# Redesigning a minibinder against an archaeal ribonuclease HI

The target was a ribonuclease HI family protein from a Nitrosopumilales archaeon.

Target sequence: MLLYEIYIDGSSRGNPGLSGIGVIGTHENKRLFSYREFIGIKTNNQAEYFALKRALQLSSYQTRNIRIKSDSILLVNQRSKKYKIRNMELKNISMEIANLEKLFDLVEYKHIMRTENSHADNEANSAIDDYVKYQKRKVANGSSEDSELF

Starting binder: MLDVKKLIKIGKKKLKKAKSKKEKKVLKFLIRAFEILDKLEKNELISEEEFKFYRKHRSKFPEILQAELDRAMKEYLDKVAEIRVKLHDLTQ

All structures and outcomes here are computer predictions, untested by experiment.

## Step 1: leucine in place of Asp78, phenylalanine in place of Val85

On the binder's fourth helix, Asp78 formed salt bridges with the target's Lys53 and Arg54, while Val85 rested against its Asn99, Leu100 and Leu103. There was reason to expect much weaker binding from these changes. No reliable pose emerged, perhaps because the charge pairs vanished or the bulky ring crowded the interface.

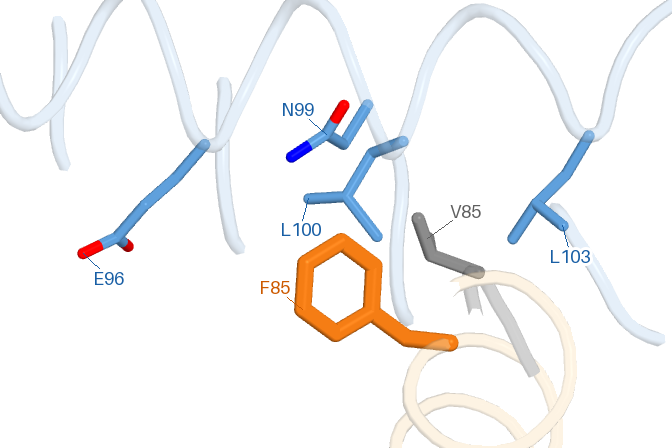
Phenylalanine (orange) in place of Val85 (gray), with target Asn99, Leu100 and Leu103 (blue). Throughout, dashed lines are the polar contacts of just the one model drawn; the text follows the consensus of the predictions, so the two can differ.

## Step 2: phenylalanine in place of Leu45

Leu45, in a binder loop, had no lasting target contact. In silico, the variant's affinity was on par with the current lead, still the starting design. Phenylalanine also stayed clear of the target, which probably explains the tie.

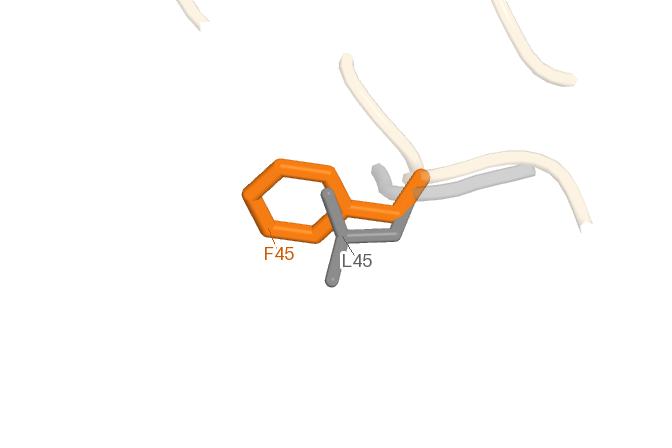
Phenylalanine in place of Leu45, with no target residue close enough to draw.

## Step 3: proline in place of Leu77, isoleucine in place of Val85

Leu77 lay against target Arg54 and Leu58, two helical turns from binder Val85. The predicted verdict was a heavy loss. The model could not place the binder confidently. Proline lacks the backbone NH a helix needs, making it the likelier culprit.

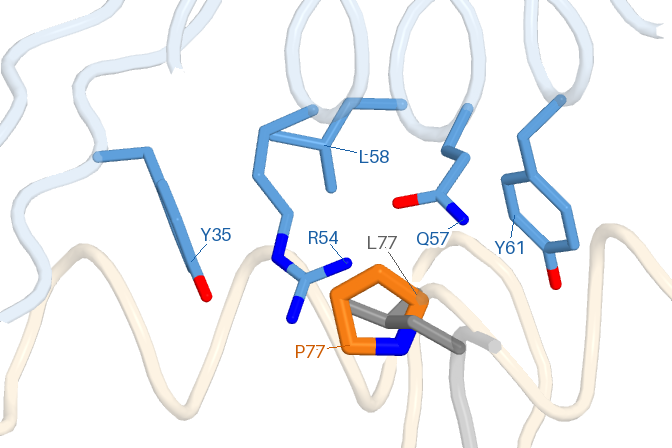
Proline in place of Leu77, with target Arg54 and Leu58.

## Step 4: alanine in place of Gly11, isoleucine in place of Leu45, glutamate in place of Lys74

Gly11 grazed target Phe150, Leu45 had no steady partner, and Lys74 touched target Glu37 and hydrogen-bonded to the Phe38 backbone. Computed affinity turned out far lower. No dependable pose remained. Repulsion between binder Glu74 and target Glu37 is one possible cause.

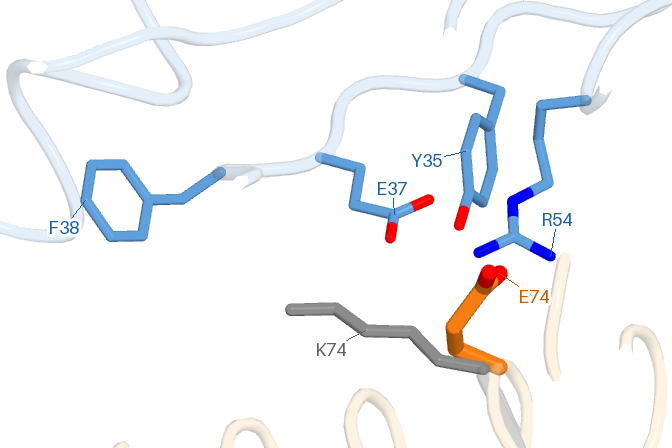
Glutamate in place of Lys74, overlaid on the earlier pose, with target Glu37 and Phe38.

## Step 5: glutamate in place of Leu77, histidine in place of Ala81

Leu77 covered target Leu58, and Ala81 sat against target Gln57. Predicted binding strength seemed far below the current lead's. The pose became uncertain, plausibly because a charge met a greasy patch or histidine needed too much room.

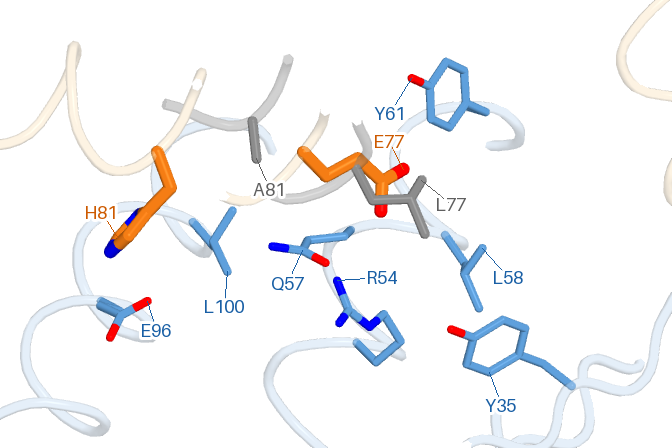
Glutamate and histidine in place of Leu77 and Ala81, overlaid on the earlier pose, with target Gln57 and Leu58.

## Step 6: leucine in place of Glu63

Glu63, early in the fourth helix, formed a salt bridge with target Arg137. There was reason to expect stronger binding with leucine, and this variant became the current lead. Leu63 leaned on target Tyr134, suggesting that nonpolar contact with the ring was worth more than the charge pair.

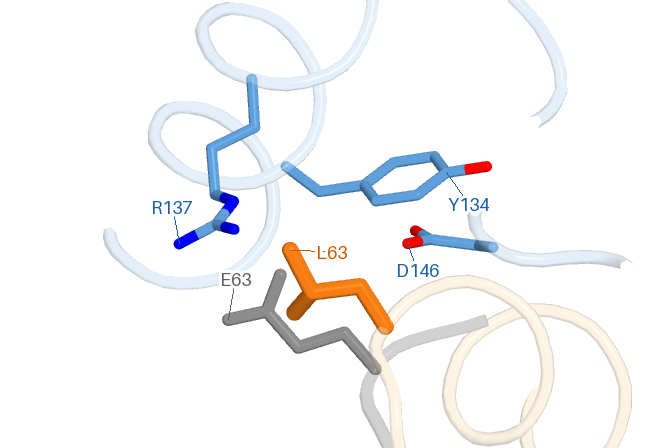
Leucine in place of Glu63, with target Tyr134 and Arg137.

## Step 7: tyrosine in place of Phe51

In the current lead, third-helix Phe51 nestled against target Leu58. In silico, affinity declined. Tyrosine only brushed that leucine, perhaps because its hydroxyl suited the nonpolar spot poorly.

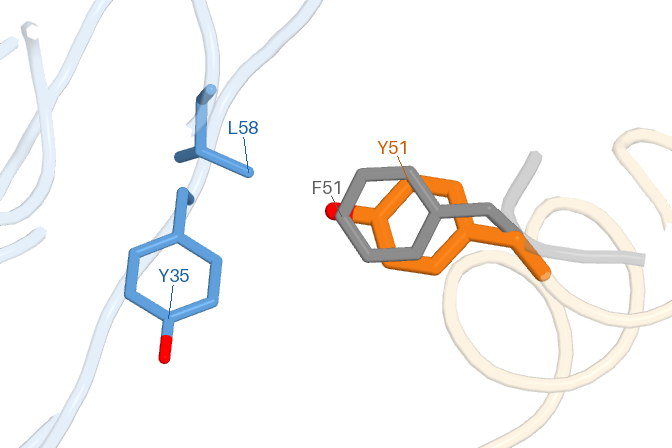
Tyrosine in place of Phe51, with target Tyr35 and Leu58.

## Step 8: lysine in place of Leu30, alanine in place of Lys74

Second-helix Leu30 touched the target's terminal Phe150, while Lys74 reached its Glu37 and Phe38. The computed verdict was a gain, and both changes were kept.

Lys30 still met Phe150 and added a hydrogen bond to the target's Leu149 backbone. Ala74's backbone bonded to target Arg54, and binder Lys6 paired with target Asp146. Lysine's long stem and charged tip may suit this chain end, though neither change was tried alone.

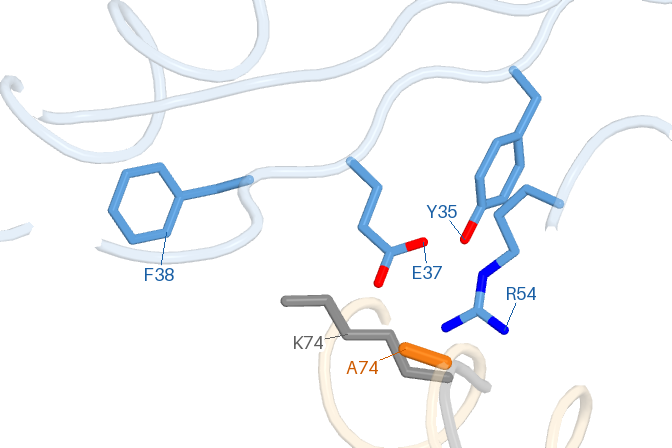
Alanine in place of Lys74, with target Glu37, Phe38 and Arg54.

## Step 9: tyrosine in place of Leu2, aspartate in place of Phe34, phenylalanine in place of Leu65

All three original residues met target Leu149, Leu65 only faintly, and Phe34 also touched Phe150. Predicted affinity turned out far lower. None of the replacements held a contact, and binder Lys6 and Leu7 lost theirs. Aspartate probably spoiled the oily surface cradling the target's tail.

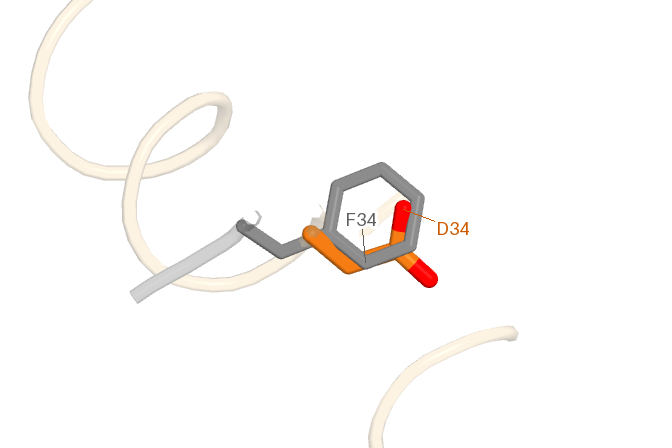
Aspartate in place of Phe34, the old binder overlaid on the new pose, with no target residue close enough to draw.

## Step 10: isoleucine in place of Leu7 and Phe51, methionine in place of Leu65

First-helix Leu7 touched target Asp146 and Leu149, Phe51 met target Leu58, and Leu65 skimmed Leu149. Modelled binding strength seemed lower than the current lead's. Ile7 additionally reached target Phe150, but Ile51 and Met65 made no steady contact. As in step 7, losing the hold on Leu58 may have mattered.

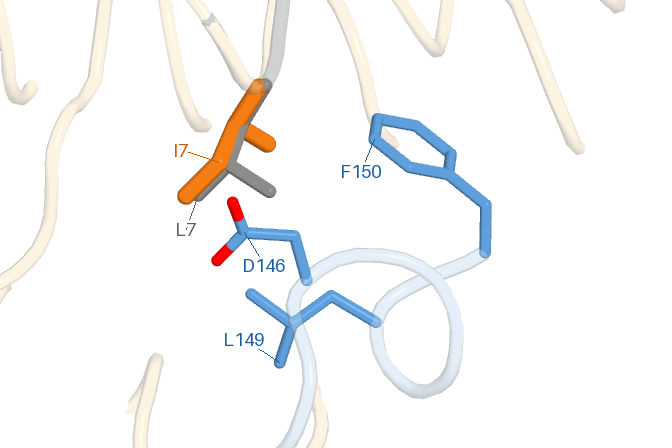
Isoleucine in place of Leu7, with target Asp146, Leu149 and Phe150.

## Step 11: lysine in place of Ile64 and Arg84

Ile64 lay against target Tyr134 and Leu149. Arg84 hydrogen-bonded to target Ser60, through both side chain and backbone, and touched Leu103. There was reason to expect roughly unchanged binding, so the current lead stayed. Lys84 preserved most of arginine's contacts, while Lys64 paired with target Asp146 as binder Lys6 let go, apparently an even trade.

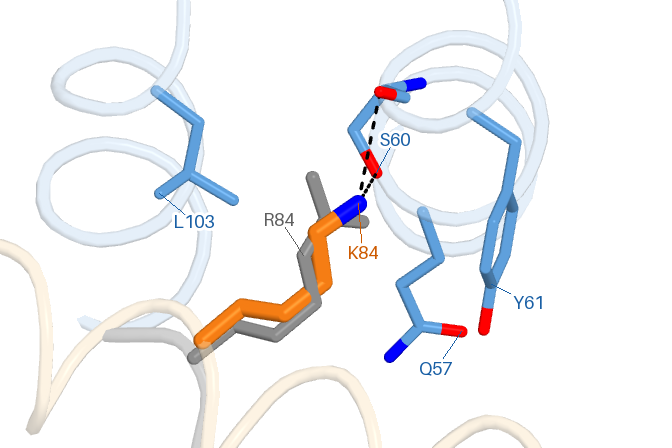
Lysine in place of Arg84, with target Ser60 and Leu103.

## Step 12: valine in place of Leu63, proline in place of Leu77

Leu63 now touched target Lys133, Tyr134 and Arg137, and Leu77 met target Tyr35, Arg54 and Leu58. In silico, affinity fell sharply. The binder shifted, putting Val63 against target Asp130 and Pro77 against Tyr61. Proline may again have distorted the helix.

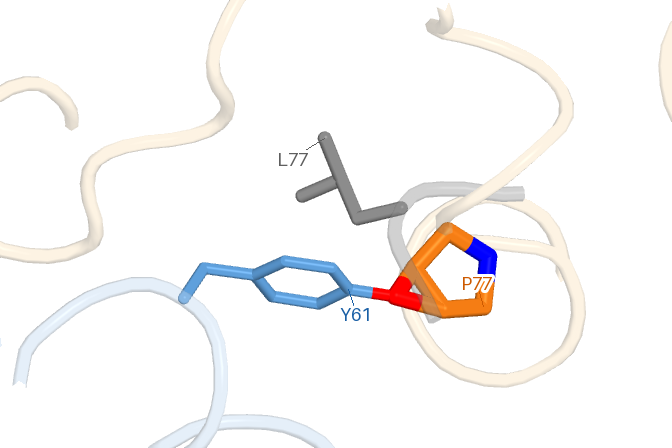
Proline in place of Leu77, the old binder overlaid on the new pose, with target Tyr61.

## Step 13: tyrosine in place of Phe34, glutamate in place of Leu63, aspartate in place of Arg84

Phe34 held the target's tail, Leu63 its Tyr134 patch, and Arg84 its Ser60. The predicted verdict was a large loss. No convincing pose was found. Glutamate undid step 6, and aspartate was probably too short to replace arginine's contacts.

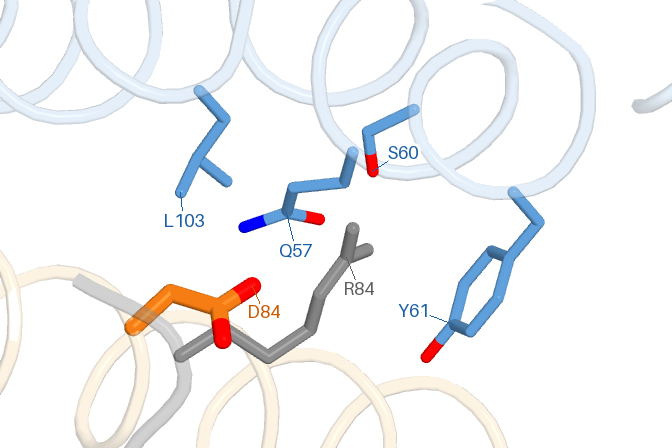
Aspartate in place of Arg84, overlaid on the earlier pose, with target Ser60 and Leu103.

## Step 14: leucine in place of Arg55, arginine in place of Ile64, tyrosine in place of Asp89

Third-helix Arg55 touched target Phe33, Ile64 met target Tyr134 and Leu149, and Asp89 paired with target Lys102. Computed affinity turned out higher, and all three changes entered the current lead.

Leu55 spanned target Phe33 and Tyr35. Arg64 kept Tyr134 and hydrogen-bonded to the target's Ser144 backbone. Tyr89 lay against target Asn99 and Lys102, bonding to both. Broader packing and new hydrogen bonds plausibly helped, but the credit cannot be divided.

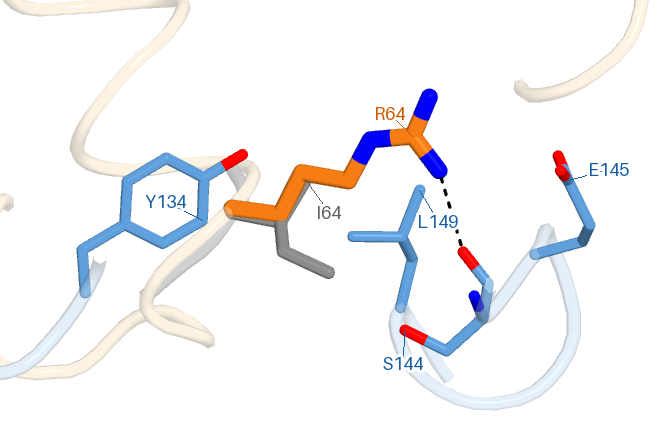
Arginine in place of Ile64, with target Tyr134 and Ser144.

## Step 15: phenylalanine in place of Ala74, serine in place of Arg84, arginine in place of Tyr89

Ala74 grazed target Tyr35, Glu37 and Arg54, Arg84 gripped target Ser60, and Tyr89 held Asn99 and Lys102. Predicted binding strength seemed far lower. The binder moved, with Phe74 pressing on target Tyr35, Arg54, Gln57 and Leu58 while Ser84 and Arg89 lost contact. The ring may have displaced the helix just as two anchors disappeared.

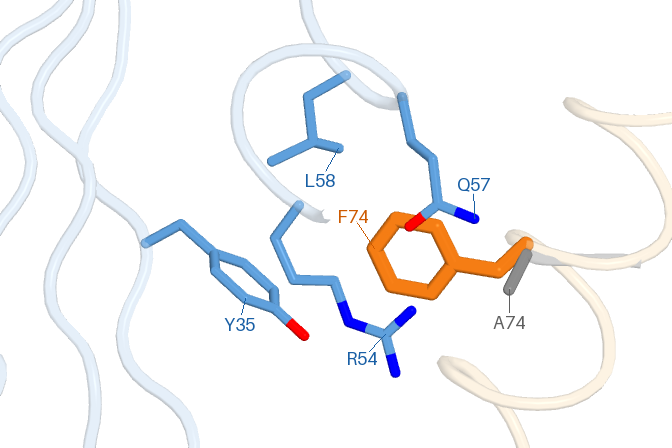
Phenylalanine in place of Ala74, the old binder overlaid on the new pose, with target Tyr35, Arg54, Gln57 and Leu58.

## What this target wants

The best design came from step 14, with a confident modelled interface and far stronger predicted binding than the start. It carried Lys30, Leu55, Leu63, Arg64, Ala74 and Tyr89.

Final binder: MLDVKKLIKIGKKKLKKAKSKKEKKVLKFKIRAFEILDKLEKNELISEEEFKFYLKHRSKFPLRLQAELDRAMAEYLDKVAEIRVKLHYLTQ

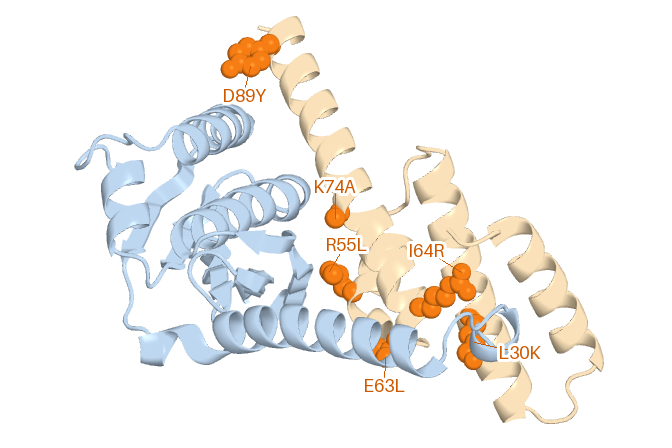
The final complex, target pale blue and binder pale orange, with changed side chains as orange spheres.

The predictions favor an intact fourth helix carrying much of the interface. That means Leu63 on target Tyr134, Leu77 on target Leu58, Asp78 beside target Lys53 and Arg54, and a long, positive residue at 84 reaching target Ser60. The best design also kept alanines at 74 and 81, valine at 85, and Tyr89 against target Asn99 and Lys102.

Elsewhere, they favor Phe51 on target Leu58 and Leu55 on the target's aromatic strand residues. Nonpolar Leu2, Leu7 and Phe34 cradled the target's Leu149–Phe150 tail, while Lys30 and Arg64 bonded to its backbone there and nearby.

They argue against tyrosine at 51 and, less firmly because these changes came in groups, against proline at 77, acids at 34, 74, 77 or 84, and bulky rings at 74, 81 or 85.